Fitting a nanobody to a glutamate-rich helical surface

How does a protein grip a surface that water already suits so well? Our site, on a cyclic nucleotide-binding domain-containing protein from Hyphomicrobiales, consists mainly of two helical stretches and the loop between them. Glutamates and arginines lie among a few hydrophobic residues, and a binder must compensate every polar group that it shields from solvent.

Here is the target: MSLESDMEVLGEVPLFQELSRDQLRLLAFGAEHRALRAGEILFRAEARADAGFVVASGEVHLVEGEGEERRIAMTVGRGTLLGEMALMADTRRPSSAVTATDCDFIRISRPLFRRMLQEYPEIAVILHQRIRDDFLAMAHRILELNDVFDYDEDDDTPAGPRE

And here is the starting nanobody: QVQLQESGGGSVQAGGSLTLSCAASGYIDRIRAMGWFRQAPGKENEGVAAIGVFSGRTTYADSVKGRFTISRDNAKDTVYLRMNSLKPEDTAIYYCASGRNANLLRTTPNYWGQGTQVTVSS

Computed backbone of the complex, before any changes:
């Protein structure tokens, strides 16, 4: 893989559209490549997350739920950043990631991302806010999917009848 | 902040060729891709072709594959669309576009040119 090819893949990630060319190059240069065959686990739900992964090629299943409720929640491909919250904070994986095909990944560790922010502090506030906003948007979608009538037990705000 | 200047549009007979060009200027450090969209009368904008600024990776709409070729002159921040075997269905206003996401055709471009008319007569 060339540096330019890695920069191209990273440039498909929406979060990184705020980066300058030099900032993107820093990520590409410091990142690690990882290849998995179809059916392998990239990370497991509830595992401690220390890196984000960009899908450079192939397809990945995101598996949600436990026990009898395990299901493939979505399938993602090239240009998807998995675990963007892990770039900023010590978190746990909300789902398992299992390859659907042979895949190549670009692994961006939290130390690498933190070094980029330290080298280029002018972008740090923008990226921190963007990641927080992305996380909040994802959490709101998950809550909406879990609620049929919104006010049974886990909602402090009344929702009207839906019919 | 990014200016895109198209040229090269015009009229040709079916089966003919045209080459469009687009020069980018201004604050181009964060553009990731440049490319072309088109809008025929009464239709929605559709992506035609795109080229990535780092690796030169190209993508094309199915309707133009094999007939159109996008290329980039890295030294001049200029992209070209060579359109061969033109059909009346290719008649449209062609817009240069660029974006901060390298997947230009599947995302909303951030910057647009003024458009240039391409007319293909039977």
């Amino acid at each position: 893989m060339s540096l330019e090819s890695d920069m191209e893949v990273l440039g498909e990630v929406p979060l990184f559209q705020e980066l300058s060319r030099d900032q993107l190059r820093l990520l590409a240069f410091g990142a690690e490549h990882r290849a998995l065959r179809a059916g392998e686990i990239l990370f497991r739900a509830e595992a401690r997350a220390d890196a984000g992964f960009v899908v450079a090629s192939g397809e990945v299943h995101l598996v949600e739920g436990e026990g009898e409720e395990r299901r493939i929640a979505m399938t993602v491909g090239r240009g998807t950043l998995l675990g963007e919250m892990a770039l900023m904070a010590d978190t746990r994986r909300p789902s398992s990631a299992v390859t659907a095909t042979d895949c190549d990944f670009i692994r961006i560790s939290r130390p690498l991302f933190r070094r980029m922010l330290q080298e280029y502090p002018e972008i740090a506030v923008i990226l921190h806010q963007r990641i927080r906003d992305d996380f909040l948007a994802m959490a709101h979608r998950i809550l909406e999917l879990n609620d049929v009538f919104d006010y049974d037990e886990d909602d402090d705000t009344p929702a009207g009848p839906r019919e | 902040q990014v200016q895109l200047q198209e040229s090269g549009g015009g009229s040709v007979q079916a089966g003919g060729s045209l080459t469009l060009s687009c020069a980018a200027s201004g604050y181009i450090d964060r553009i990731r891709a440049m490319g072309w969209f088109r809008q025929a009368p009464g239709k929605e904008n559709e992506g035609v072709a795109a080229i990535g600024v780092f690796s030169g990776r190209t993508t094309y709409a199915d309707s133009v594959k094999g007939r159109f070729t996008i290329s980039r002159d890295n030294a001049k921040d200029t992209v070209y669309l060579r359109m061969n075997s033109l059909k009346p269905e290719d008649t449209a206003i062609y817009y240069c576009a660029s974006g901060r996401n390298a997947n230009l055709l599947r995302t909303t471009p951030n910057y647009w040119g003024q458009g240039t008319q391409v007319t293909v007569s039977s």

Every structure and binding effect here is computed, and none is measured. Numbering runs sequentially along each chain, without an antibody scheme. Replacements are always in the binder, and each variant is built on the running best, initially the starting nanobody.

We begin in CDR3 with Arg100→Gly + Arg106→Ser. Arg100 rests against the target's Gln17, while Arg106 has no lasting contact. Relative to the running best, the pair is predicted to strongly disfavor complex formation. No reliable bound arrangement emerges. Losing two positive charges near an acidic surface may be costly, though we cannot separate their effects.

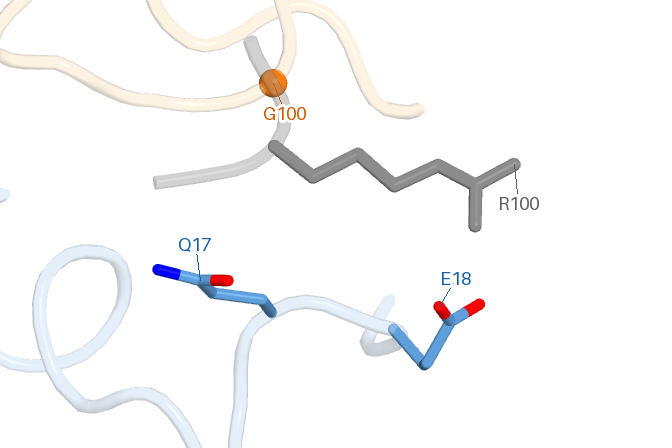
Arg100→Gly beside target Gln17 and Glu18, with the old side chain in gray, the new residue in orange and target residues in blue. Here and below, any dashes link polar atoms that lie close in one sampled model; some don't hold up in repeat predictions, and the text doesn't count them.

Now take Phe54→Asp + Arg100→Lys. Phe54, in CDR2, lies against the target's Met7, Glu8, Arg21 and Leu24, and Arg100 meets its Gln17. In this binder, the replacements sharply reduce predicted binding. The nanobody cannot be placed with confidence. I suspect the aspartate, which removes a hydrophobic ring and brings negative charge toward target Glu8, but the lysine may contribute.

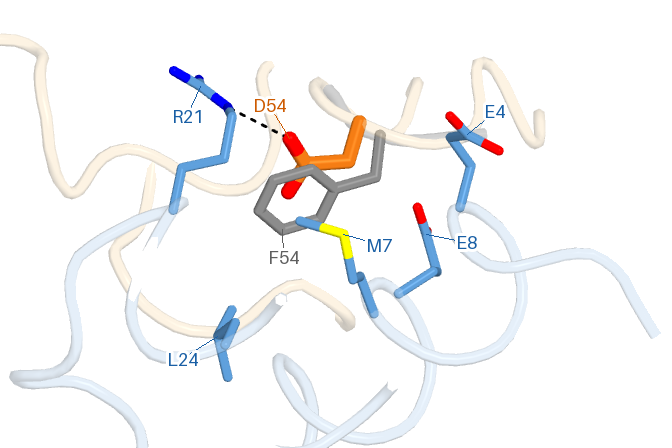
Phe54→Asp among target Glu4, Met7, Glu8, Arg21 and Leu24.

Consider Asp29→Tyr + Gly52→Leu. Asp29, in CDR1, touches target Ser20, and Gly52, in CDR2, grazes target Glu8. After these replacements, the binder is expected to bind far more loosely. There is no dependable pose to inspect, but both residues grow considerably, so crowding is plausible.

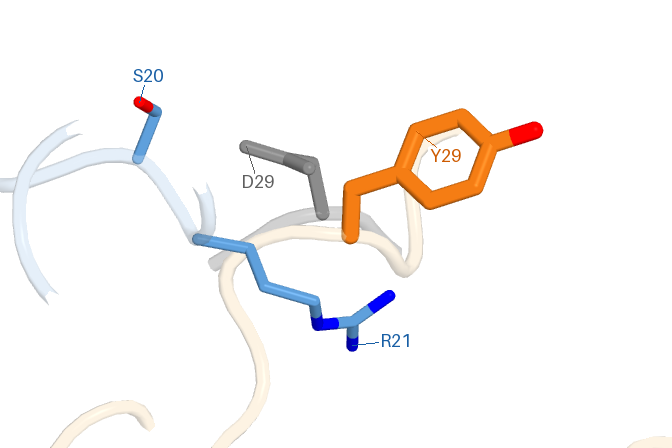
Asp29→Tyr near target Ser20 and Arg21, with the variant overlaid on the earlier pose.

Next comes Arg30→Lys + Ser55→Val. Arg30, in CDR1, hydrogen-bonds to the target's backbone at Glu18 and touches its Ser20. Ser55, in CDR2, lies against target Glu4 and Glu8, bonding to the latter through both backbone and hydroxyl. When assessed, this variant is predicted to outperform the running best, and we carry both replacements forward.

Lys30 keeps the backbone bond, contacts target Glu18 and Leu19, and forms a salt bridge with that glutamate. Val55 gives up the hydroxyl bond, keeps the backbone one and also reaches target Ser5, while the backbone of binder Arg57 gains a bond to target Glu8. Better charge pairing, better packing or both could explain the gain.

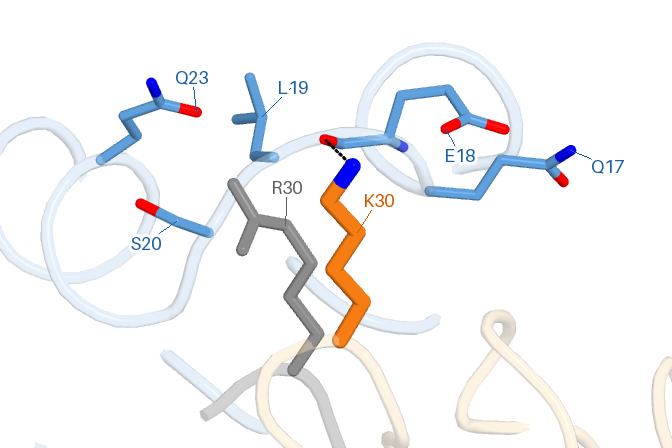
Arg30→Lys with target Gln17, Glu18, Leu19, Ser20 and Gln23.

We turn to Ile28→Val + Asn103→His. The backbone of Ile28, in CDR1, bonds to target Arg21, and Asn103, in CDR3, leans on target Glu12. Relative to the running best, the modelled pair seems to strongly disfavor complex formation. Val28 retains its bond, but His103 only brushes the glutamate. Although target Arg21 gains new partners, binder Lys30 loses its bond to the target's backbone and its contact with Leu19 there. Perhaps the binder has shifted away from the loop.

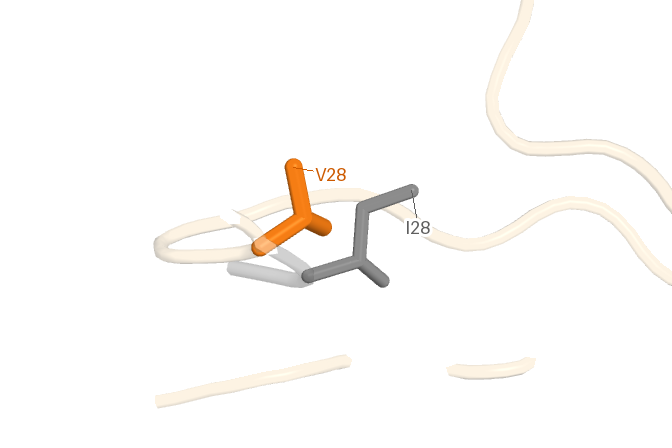
Ile28→Val, with no target residue near enough to be drawn.

What about Arg100→Leu + Asn101→Phe? Arg100 now pairs with target Glu18 as well as touching Gln17, and Asn101 bonds to the backbone of target Glu12. In this binder, the two greatly reduce computed binding. No convincing complex results, possibly because these hydrophobic side chains can supply neither the salt bridge nor the hydrogen bond.

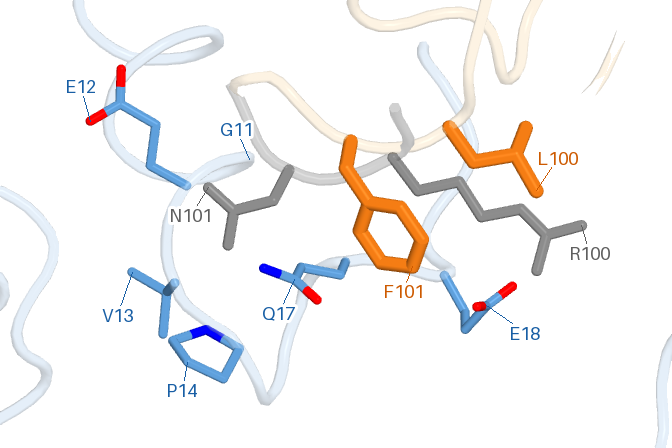
Arg100→Leu + Asn101→Phe facing target Gly11 through Pro14, Gln17 and Glu18.

Arg32→Trp changes a CDR1 residue that bonds to the target's backbone at Phe16 and Leu19 and lies against its Leu24. After this replacement, the binder is predicted to bind much more loosely. Its placement becomes uncertain. A rigid, neutral indole probably cannot reach backbone carbonyls as a flexible cation does.

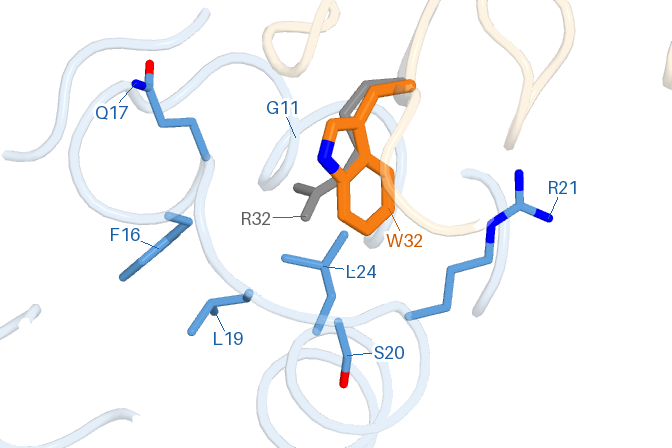
Arg32→Trp overlaid on the earlier pose, near target Phe16, Gln17, Leu19 and Leu24.

In Gly52→Ser + Ala102→Leu, the glycine starts out just brushing target Glu8. The alanine, in CDR3, touches target Gly11 and Glu12 and shares a backbone-to-backbone hydrogen bond with the former. This variant is predicted to underperform the running best. Ser52 bonds to target Glu8, and binder Arg57 gains a salt bridge to it. However, Leu102 meets target Glu8 and Glu12 without the Gly11 bond, and binder Lys30 again loses its bond to the target's backbone. The leucine may hold the two backbones apart.

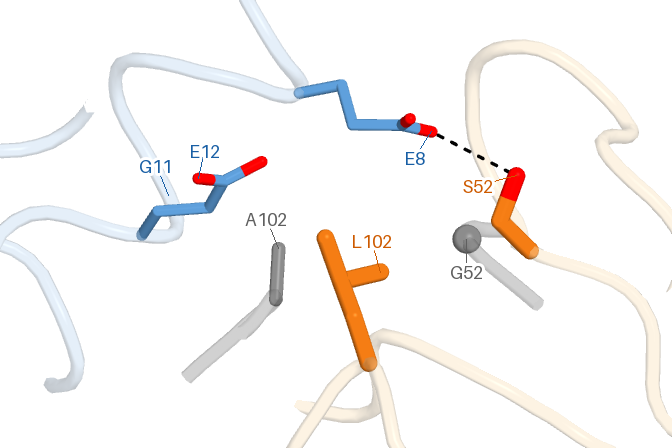
Gly52→Ser + Ala102→Leu beside target Glu8, Gly11 and Glu12.

Ile28→Val + Ala102→Val alters two residues whose backbones bond to target Arg21 and Gly11, respectively. Relative to the running best, this combination is computed to make complex formation far less favorable. Both bonds disappear, as does the one from binder Lys30 to the target's backbone. Val102 touches the same glutamates as the leucine did, suggesting limited room, although Val28 may share the blame.

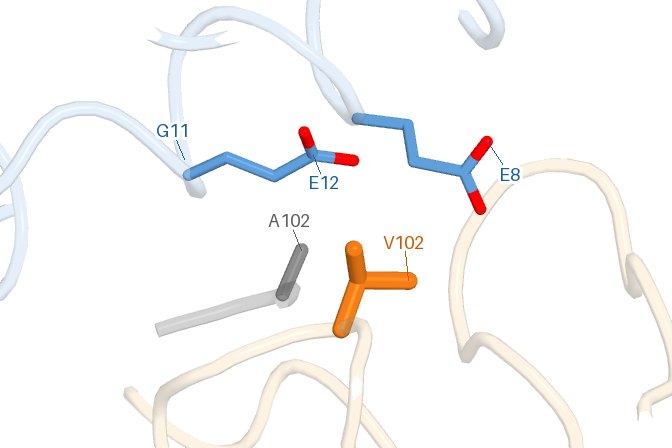
Ala102→Val with target Glu8, Gly11 and Glu12.

Now consider Ile28→Phe + Val53→Thr. Ile28 has its backbone bond to target Arg21, and Val53, in CDR2, skims target Glu8 and Arg21. In this binder, the pair leaves predicted binding about the same, so the running best stands. Phe28 only grazes the arginine, and Thr53 makes the same faint contacts as valine. The bond at position 28 thus looks dispensable.

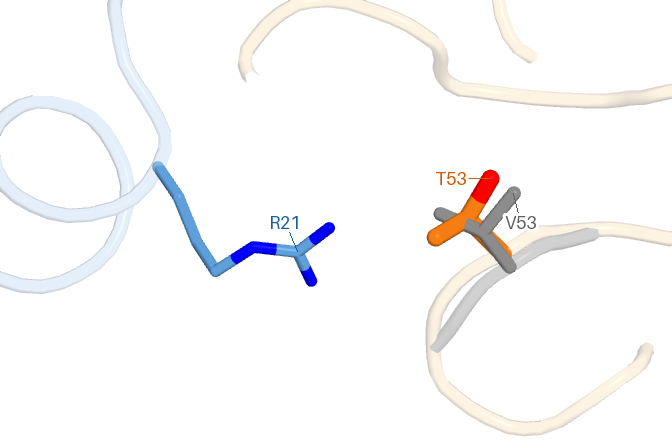
Val53→Thr next to target Arg21.

Our next variant is Asp29→Phe + Phe54→Trp. Asp29 touches target Ser20 and hydrogen-bonds with Arg21, while Phe54 nestles among target Glu4, Met7, Glu8, Arg21 and Leu24. After these replacements, we expect much looser binding from the calculation. It yields no trustworthy pose. Tryptophan may overfill the space between the helices, or the aspartate's polar contact may be missed.

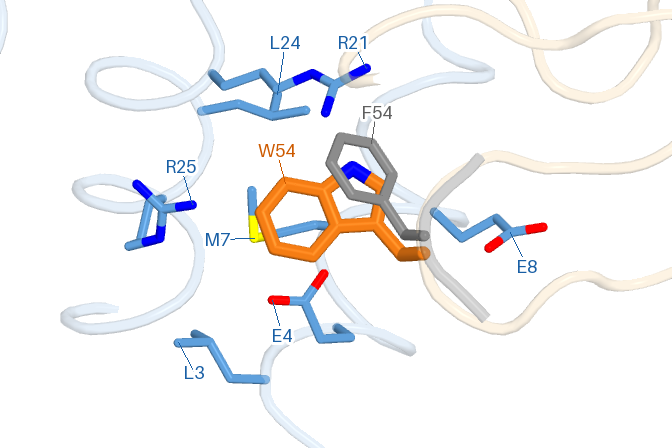
Phe54→Trp overlaid on the earlier pose, amid target Glu4, Met7, Glu8, Arg21 and Leu24.

Gly52→Ser + Val55→Ile stays within CDR2, where the glycine skims target Glu8 and the valine covers target Glu4, Ser5 and Glu8. On assessment, predicted binding falls short of the running best. Ile55 keeps the valine's partners, and binder Ser52 and Arg57 again engage target Glu8. Yet the backbone of binder Phe54 lets go of that glutamate, and Lys30 loses its bond to the target's backbone. The added bonds may come at the expense of the overall fit.

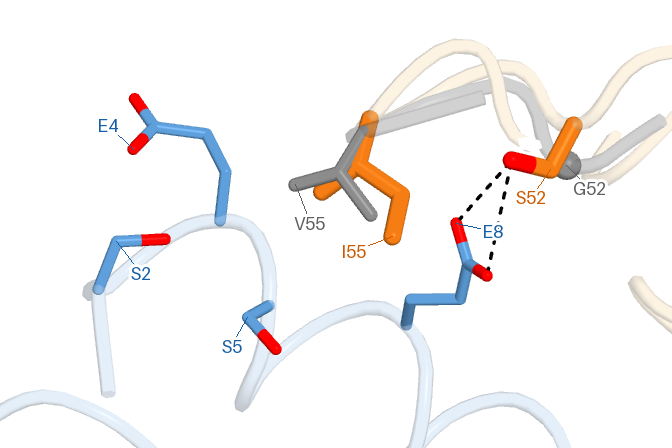
Gly52→Ser + Val55→Ile along target Ser2, Glu4, Ser5 and Glu8.

Gly52→Asn changes only that glycine at the edge of target Glu8. Relative to the running best, it is predicted to strongly disfavor complex formation. With no reliable pose, we can only infer that this spot needs glycine's small size or backbone freedom.

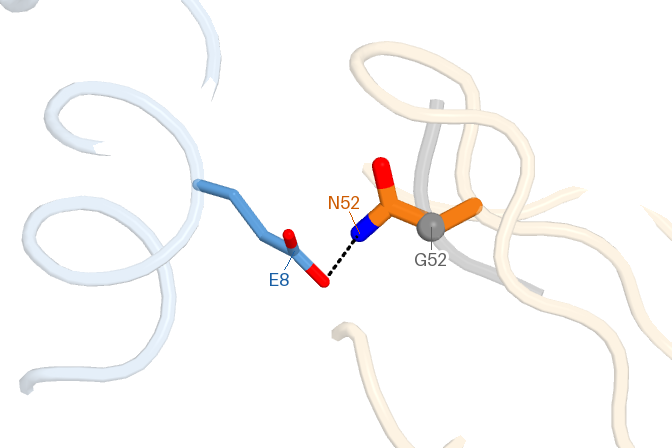
Gly52→Asn beside target Glu8.

Arg32→Lys returns us to the arginine that touches target Leu24 and bonds to the backbone of target Phe16 and Leu19. In this binder, the replacement greatly boosts predicted binding and joins the running best. Lys32 keeps the Leu19 bond and Leu24 contact but switches from Phe16 to Gln17. Binder Asp29 and Val53 make new contacts with target Arg21, while some contacts elsewhere lapse. A compact ammonium group may fit these carbonyls better than a broad guanidinium or an indole.

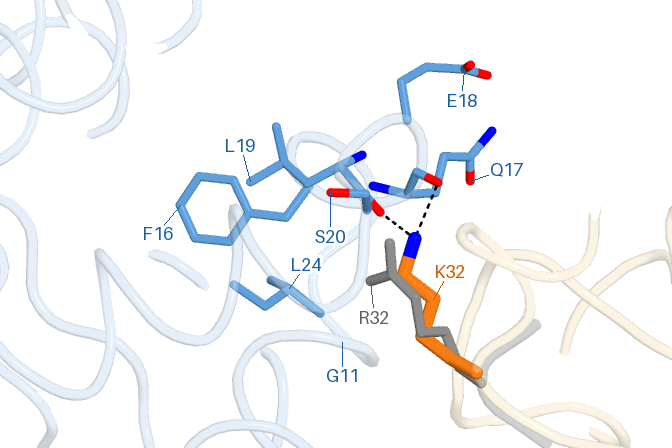
Arg32→Lys among target Gly11, Phe16 through Ser20, and Leu24.

Take Ala33→Gly + Ala102→Gly. Ala33, in CDR1, has no persistent contact, whereas Ala102 sits against target Gly11 and Glu12. After both replacements, the binder is predicted to bind tighter, and we keep them. Gly102 preserves the backbone bond to target Gly11, and Gly33 still has no steady partner. Binder Lys32 now reaches target Gly11, and the Val53 backbone bonds to target Glu8, though Ile28 loses its bond. Removing either methyl group, or both, may let the loops settle closer.

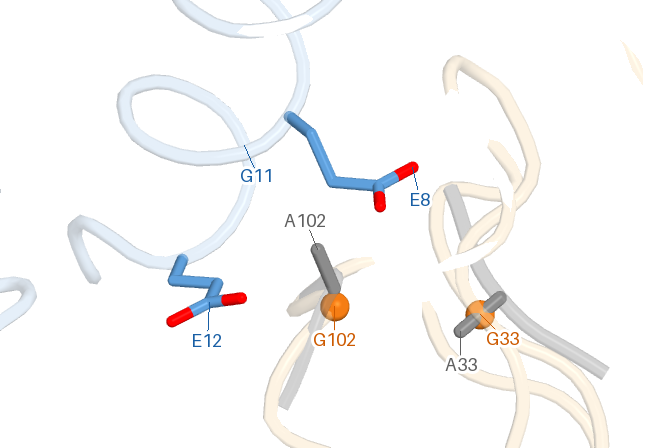
Ala33→Gly + Ala102→Gly, shown with target Glu8, Gly11 and Glu12.

The best design overall carries Arg30→Lys + Arg32→Lys + Ala33→Gly + Ser55→Val + Ala102→Gly. It has a confidently modelled interface and is predicted to bind far better than the start.

Its sequence is: QVQLQESGGGSVQAGGSLTLSCAASGYIDKIKGMGWFRQAPGKENEGVAAIGVFVGRTTYADSVKGRFTISRDNAKDTVYLRMNSLKPEDTAIYYCASGRNGNLLRTTPNYWGQGTQVTVSS

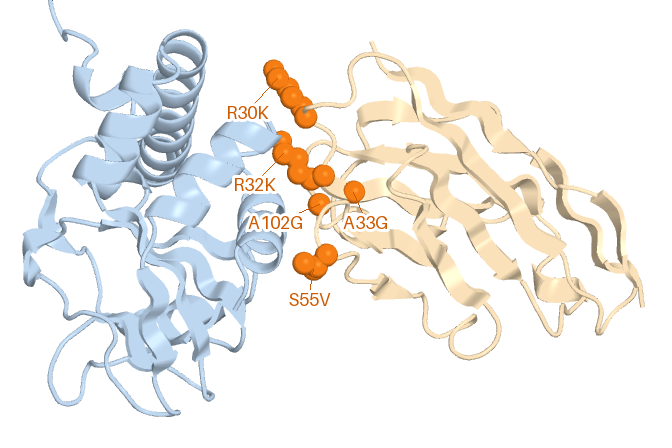
The whole final complex, with the target pale blue, the binder pale orange and the changed side chains as orange spheres.

So what does this target want? Along its loop, the predictions favor flexible cations: binder Lys32 for the backbone carbonyls, the clearest single gain, and Lys30 and Arg100 for target Glu18. Against its helices, they favor binder Phe54 and Val55 for packing, while the CDR2 backbone holds target Glu8. They favor glycine at binder positions 52 and 102, where the chains approach closely, and retain Asn101 and Asn103 beside target Glu12. Remember that Lys30 shares its credit with Val55, and Gly102 with Gly33.

The predictions argue against tryptophan at binder position 32 and added bulk at 52. Less directly, through paired replacements, they discourage larger side chains at 102, aromatics at 29, aspartate or tryptophan at 54, and hydrophobic residues at 100 and 101.